The starting design is a 77-residue minibinder set against an HK97 gp10 family phage protein from Actinorugispora endophytica.

Target sequence, possibly one domain of the protein: MQEIGISLASASPDEWKKVHFQCDALVDTANVKFGVVRPGDSRDRTRPSMDVSKKMRELRNGMYSQGKGTWLTDHHIATRPGKYSIDYGTEPDFTIPPVAGSRKLDLQYFPRDDEHIPDWLRRKLQEEKNE

Starting binder: MKTKLSKEMKKELKEYGEEFAEYFKEEAFPNLKNLRIKFIPLNLEDKGSAVFRLRFYDDKDDKKPVFQLNIYFEFLD

Folding the sequences together gives this model.
């Protein structure tokens, strides 16, 4: 986990105020936001480094817990001086939809007991059955 | 509001996608001999965002990508 924070700092411009990384993911889809705010409040458009992208995929796979799945959204925020936060969740932003069938496939790779299926996911799986 | 994916940014993202495809062929999906990449710019003008989509396909399956990556260019306030 801290390796990703080191990678974010290393891949960012030398003078940064805040680094924000968000990944909303299923097994075959990733929606990624990576942003840097500089001391003058200018903002850089950038993509994550390849190292960050690899580590994020490994993290998601490694955080699988039997019957509980893995995270569906992941937020890393580094703010100078010395602040770093990580939030994992099950309420992803899929305003841009994932690949068709991804939700079902993710449950095949990362199974969840019924009590651990988030409501949004349950609703989407029901919608797919009613087609 | 207008789309902001410049020609330079599209070139950089194409290079990034090709590097990611090599990662897939070498480490994540070593059984794929030919991994095709489609680069699709998306415009989310109502949200003040630009998105670049990368879809990776196995040579033998044109219907479903093996992976889809969407990169947002959002500005932190």
């Amino acid at each position: 986990m801290q390796e990703i924070g080191i990678s974010l700092a290393s891949a960012s411009p030398d003078e940064w105020k805040k680094v924000h990384f968000q990944c909303d993911a299923l097994v075959d889809t990733a929606n990624v936001k990576f942003g840097v705010v500089r001391p003058g409040d200018s903002r850089d458009r950038t993509r994550p480094s390849m190292d960050v992208s690899k580590k994020m995929r490994e993290l998601r796979n490694g955080m699988y817990s039997q019957g509980k799945g893995t995270w569906l959204t992941d937020h890393h925020i580094a703010t100078r001086p010395g602040k770093y936060s990580i939030d994992y969740g099950t309420e992803p932003d899929f305003t841009i939809p994932p690949v068709a069938g991804s939700r079902k496939l993710d449950l095949q790779y990362f199974p969840r007991d019924d009590e651990h299926i988030p409501d949004w996911l349950r609703r989407k799986l029901q919608e797919e059955k009613n087609e | 509001m207008k789309t902001k994916l410049s020609k330079e940014m599209k070139k950089e993202l194409k290079e990034y996608g090709e590097e990611f495809a090599e990662y897939f062929k070498e480490e994540a999906f070593p059984n794929l001999k030919n991994l095709r990449i489609k680069f699709i710019p998306l415009n989310l003008e109502d949200k003040g965002s630009a998105v670049f989509r990368l879809r990776f396909y196995d040579d033998k399956d044109d219907k479903k990508p093996v992976f889809q990556l969407n990169i947002y260019f959002e500005f932190l306030d």

The binder's third strand pairs with a target strand, with Q68, N70 and Y72 making backbone hydrogen bonds to target D28, A30 and V32. Its first helix lays Y16, E19, F20 and Y23 over a patch formed by target R47, M50, S53 and K54, while binder loop residues K64 and P65 rest on target V99.

All structures and outcomes here are computed predictions, and none comes from an experiment. Each trial mutates the best design so far, called the template, and is compared with it.

## Trial 1: positions 64 and 67

What does K64→R/F67→Y do, in a loop and the adjoining third strand?

Prediction: The modelled interaction gets stronger. R64 keeps the lysine's contact with target V99 and adds a salt bridge to target D28 and a hydrogen bond to the backbone of target A100, as arginine's broad charged group allows. Y67 stays on target D28 but trades target T29 and A30 for R57. Neither mutation can be credited alone, and both enter the template.

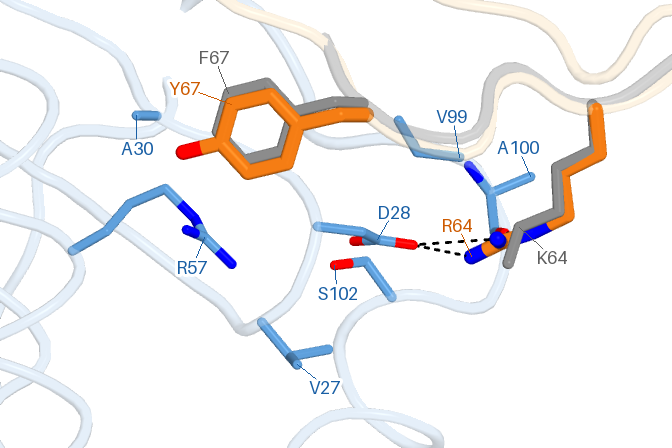
K64→R/F67→Y near target D28, R57, V99 and A100, with old side chains gray, new ones orange and target residues blue. Only one of the repeated predictions is pictured each time, with dashes for its possible hydrogen bonds; the discussion ignores those that don't recur across predictions.

## Trial 2: position 75

Does F75→I, in the binder's tail, matter?

Prediction: Predicted binding is essentially unchanged. The phenylalanine only grazes target R45, and isoleucine finds no lasting partner, so the ring seems to contribute little. The template keeps F75.

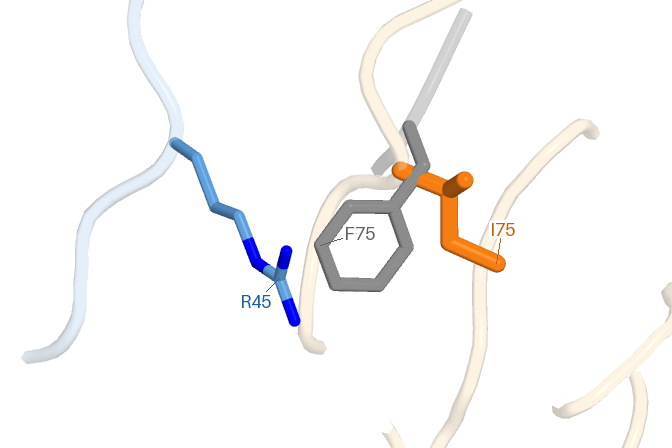
F75→I beside target R45.

## Trial 3: positions 19 and 65

How does E19→R/P65→N fare, in the first helix and the loop before the third strand?

Prediction: The predicted effect is negative. R19 lies against target M50 as the glutamate does, but N65 nearly loses the proline's contact with target V99. The salt bridge from binder E27 to target K54 also disappears. A looser loop or the reversed helix charge could be responsible, and neither mutation is kept.

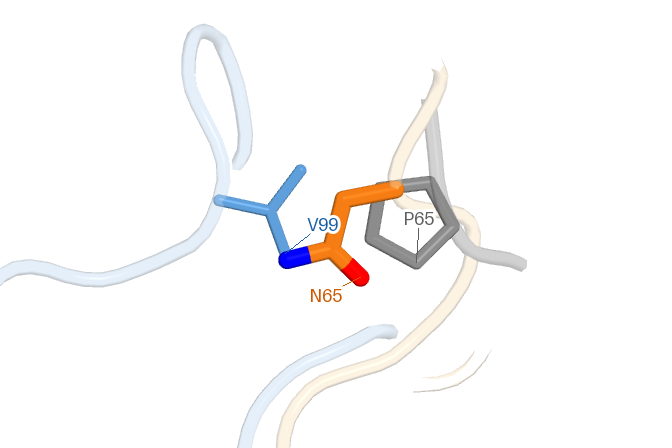
P65→N beside target V99.

## Trial 4: position 76

What follows from L76→M, near the binder's end?

Prediction: The modelled interaction stays about level. Leucine brushes target R45, and methionine brushes target R43 and R45. Neither hydrophobic side chain settles against these arginines, and L76 stays.

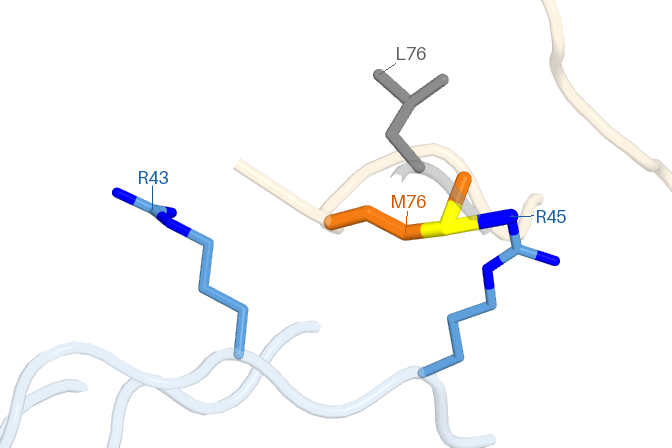
L76→M near target R43 and R45, with the old binder overlaid on the new pose.

## Trial 5: position 73

What happens when F73→W enlarges a ring on the third strand?

Prediction: The predicted effect is neutral. Phenylalanine leans on target T46, whereas tryptophan leans on target R45. One contact with this loop appears to substitute for another, and the template is left alone.

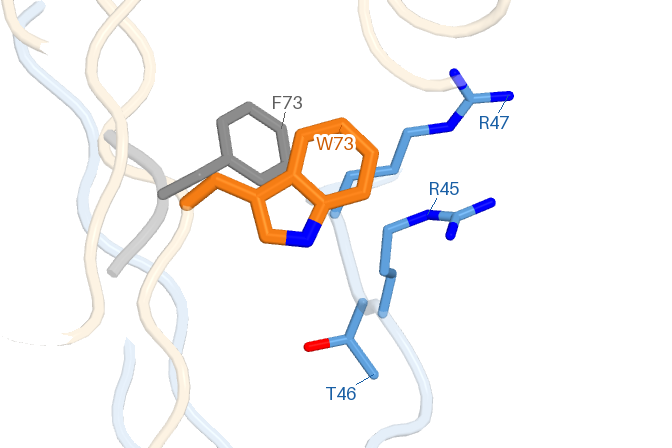
F73→W by target R45, T46 and R47.

## Trial 6: position 72

How does the third strand respond to Y72→V?

Prediction: Predicted binding is improved. Valine gives up the tyrosine's contact with target N31 but retains the backbone bond to target V32 and the packing against target K33 and I96. Next door, binder I71 gains contact with target V32. Valine's branched side chain favors strand geometry, which may help the pairing settle. V72 is carried forward.

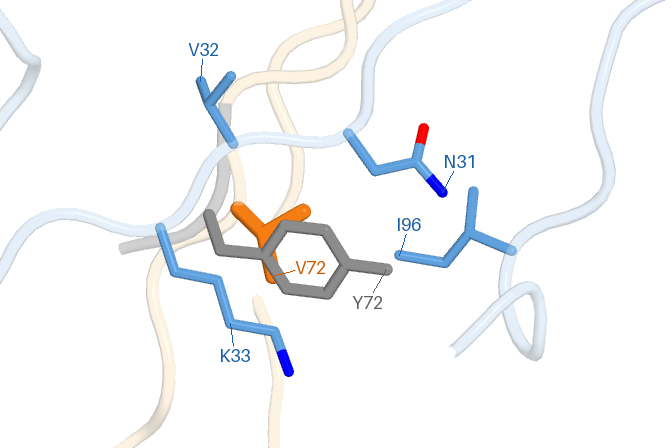
Y72→V among target N31, V32, K33 and I96.

## Trial 7: position 71

What about I71→T, one step back along the strand?

Prediction: The modelled interaction gets weaker. Isoleucine touches target V32 and R47, while threonine reaches only V32. Binder Y16 also loses its hydrogen bonds to the backbone of target P48 and S49. Both side chains suit a strand, so the loss of nonpolar bulk is the likelier cause. I71 remains.

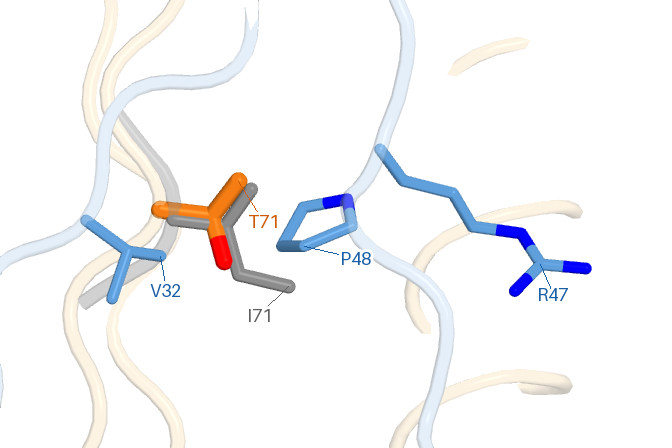
I71→T with target V32, R47 and P48.

## Trial 8: position 20

What does F20→L do on the first helix?

Prediction: The predicted effect is positive. Leucine holds on to target M50 but not to target S53, and the binder shifts. Binder F24 now covers that serine and binder Y23 meets target M50 and D51, though binder L13 leaves target R47. The smaller side chain may let the helix seat differently. L20 joins the template.

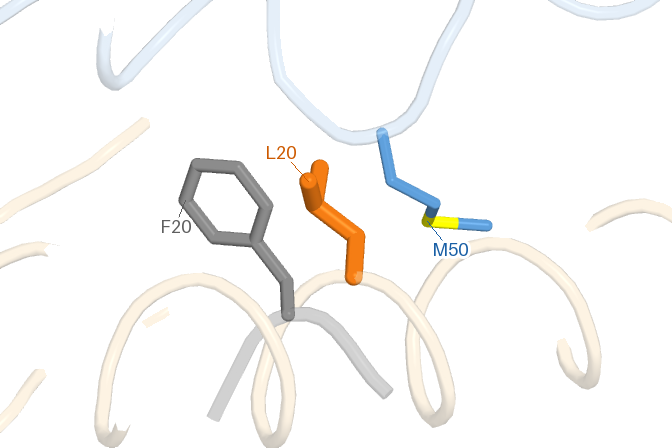
F20→L at target M50, with the old binder overlaid on the new pose.

## Trial 9: position 73 again

How does F73→L, which removes the ring, compare?

Prediction: This mutation strengthens the modelled interaction. In the current template the phenylalanine sits against target F34 and P48, whereas leucine sits against target R47. Binder F24 gains target R57 as binder Y67 loses it. With tryptophan neutral earlier, a compact hydrophobic group may fit this loop better than a ring. The template takes L73.

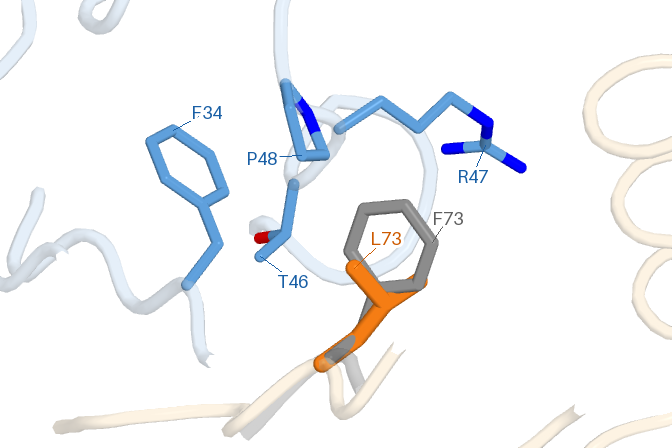
F73→L among target F34, T46, R47 and P48.

## Trial 10: position 61

Does reversing a loop charge with D61→K make a difference?

Prediction: Predicted binding is much the same. Neither aspartate nor lysine makes a lasting contact with the target, so the charge probably lies too far away to matter. D61 is retained.

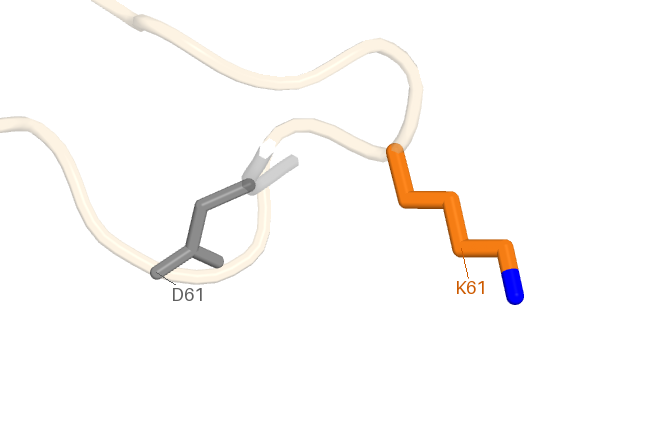
D61→K, with the old binder overlaid on the new pose and no target residue near enough to draw.

## Trial 11: position 28

What comes of adding bulk to the first helix with A28→F?

Prediction: Predicted binding is reduced. Alanine only skims target R57, while phenylalanine presses on target K54 and R57. Binder F24 loses those same partners, which suggests that the new ring displaces an existing contact. The template keeps A28.

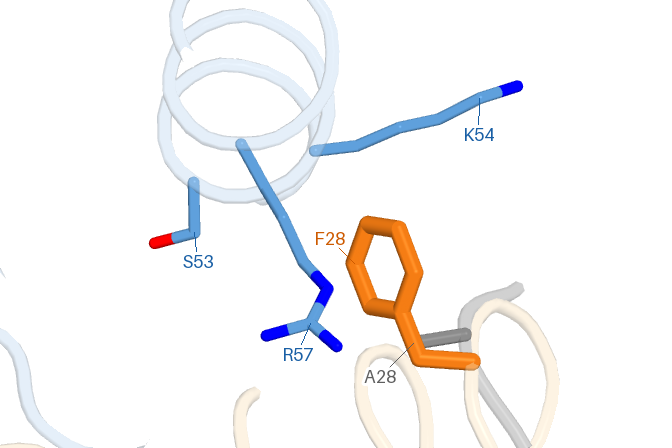
A28→F by target S53, K54 and R57.

## Trial 12: position 50

What is the effect of A50→L in the binder's second strand?

Prediction: The modelled interaction weakens. Neither side chain has a steady partner on the target, and the contacts that change elsewhere are gains, so contacts do not explain this result. The mutation is dropped.

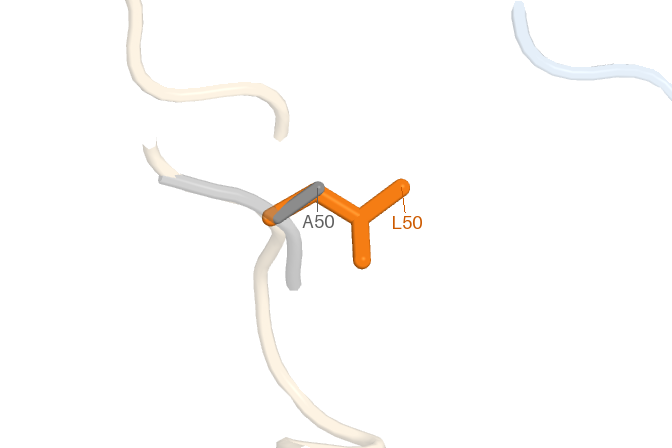
A50→L, with no target residue close enough to show.

## Trial 13: position 67

How does Y67→H play out on the third strand?

Prediction: Its predicted effect is negative. Tyrosine spans target D28 and T29, but histidine touches only D28, and binder F24 slips off target K54. The smaller, more polar ring may cover this stretch of the target less well. Y67 stays.

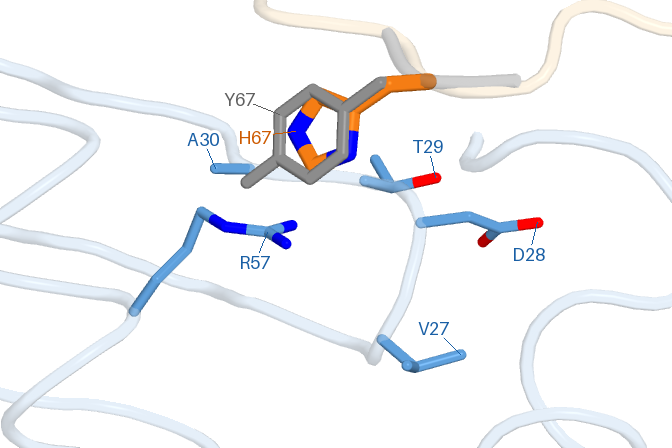
Y67→H near target D28, T29, A30 and R57.

## Trial 14: position 69

What happens with L69→F, in the middle of the paired strand?

Prediction: Predicted binding is sharply reduced. Leucine rests on target A30, and phenylalanine reaches target V32 and S53 as well. However, binder Y23 loses target M50 and D51, and binder F24 loses target S53. The ring seems to take up room that the helix needs. L69 is kept.

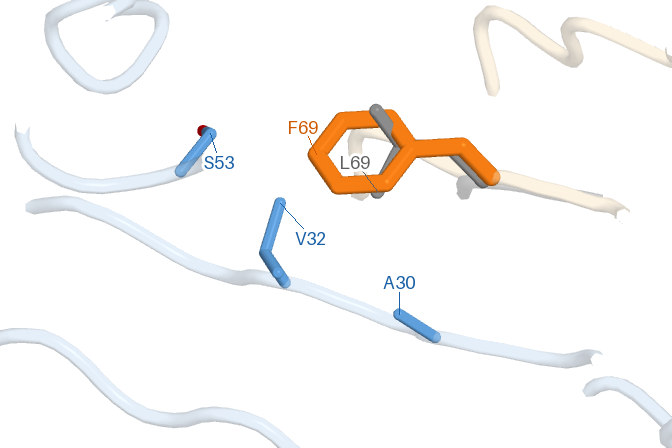
L69→F against target A30, V32 and S53.

## Trial 15: position 68

What does the nonpolar substitution Q68→I do in the same strand?

Prediction: The modelled interaction gets much weaker. Isoleucine preserves the backbone pairing with target D28 and A30 and the contact with target V99, and a backbone hydrogen bond to target T29 appears. Its side chain cannot replace the glutamine's hydrogen bond to the backbone of target P97, a plausible reason for the drop. Q68 remains.

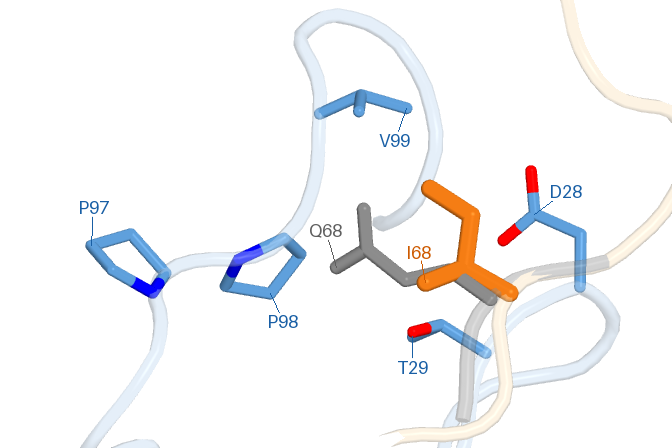
Q68→I among target D28, T29, P97 and V99.

## Trial 16: position 68 again

And Q68→N, which keeps the amide on a shorter side chain?

Prediction: The predicted effect is strongly negative. The backbone pairing survives, but asparagine lies against target T29 and loses both the bond to target P97 and the contact with target V99. Together with the isoleucine result, this suggests that the position needs both a polar tip and glutamine's reach. The template does not change.

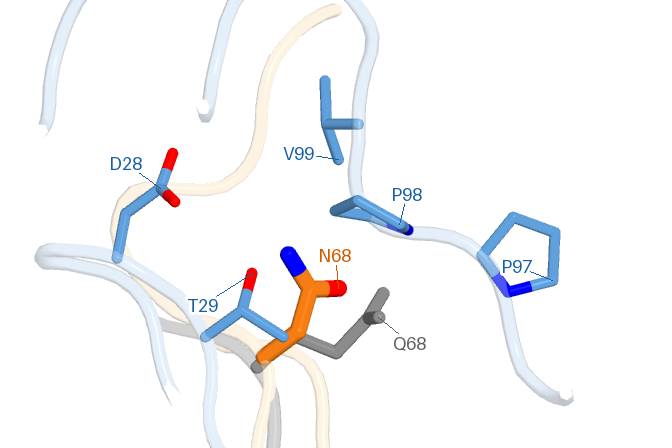
Q68→N among target D28, T29, P97 and V99.

## Trial 17: positions 28 and 70

How does A28→F/N70→S fare, altering helix and strand together?

Prediction: The pair reduces predicted binding. Where alanine hardly reaches target R57, F28 covers target S53, K54 and R57, and binder F24 again loses target K54. S70 keeps the asparagine's backbone pairing and packing but not its hydrogen bond to target N31. Since A28→F is unfavorable alone, serine's share is unknown. Neither is adopted.

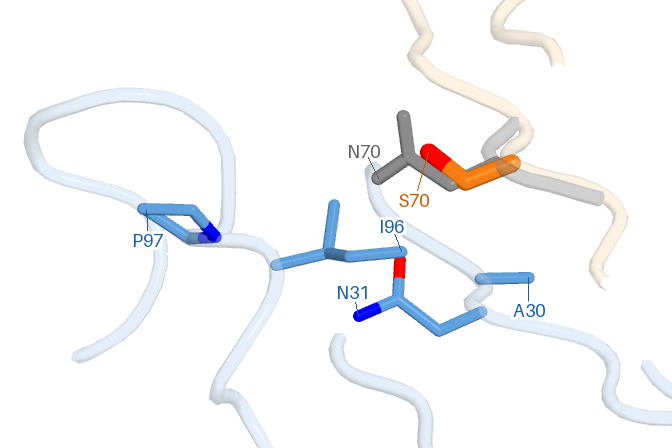
N70→S near target A30, N31, I96 and P97.

## The resulting design

The best design carries F20→L/K64→R/F67→Y/Y72→V/F73→L, and its predicted binding is greatly improved over the start, with a confidently modelled interface.

Final binder: MKTKLSKEMKKELKEYGEELAEYFKEEAFPNLKNLRIKFIPLNLEDKGSAVFRLRFYDDKDDKRPVYQLNIVLEFLD

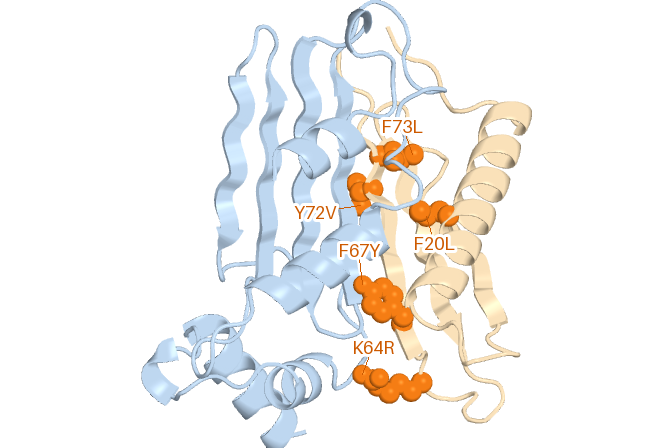
The whole final complex, with the target pale blue, the binder pale orange and side chains that differ from the start as orange spheres.

## What this target wants

The predictions favor a binder strand whose positions 68, 70, 72 and 74 pair with the target backbone from D28 to F34. Glutamine suits binder position 68, where it reaches target P97, and binder N70 hydrogen-bonds to target N31. Aliphatic side chains do best among those tried at binder positions 69, 71, 72 and 73: leucine, isoleucine, valine and leucine, respectively. Binder R64 and Y67 are favored as a pair around target D28.

Alongside the strand, the predictions favor a helix that covers target M50 through R57, with leucine at binder position 20 among the rings of Y16, Y23 and F24.

They disfavor phenylalanine at binder positions 28 and 69, where new contacts come at the expense of existing ones, as well as a shorter or nonpolar side chain at 68 and smaller, more polar ones at 67 and 71. A50→L and the pair E19→R/P65→N also weaken the modelled interaction, while the mutations tried at binder positions 61, 75 and 76 make little predicted difference.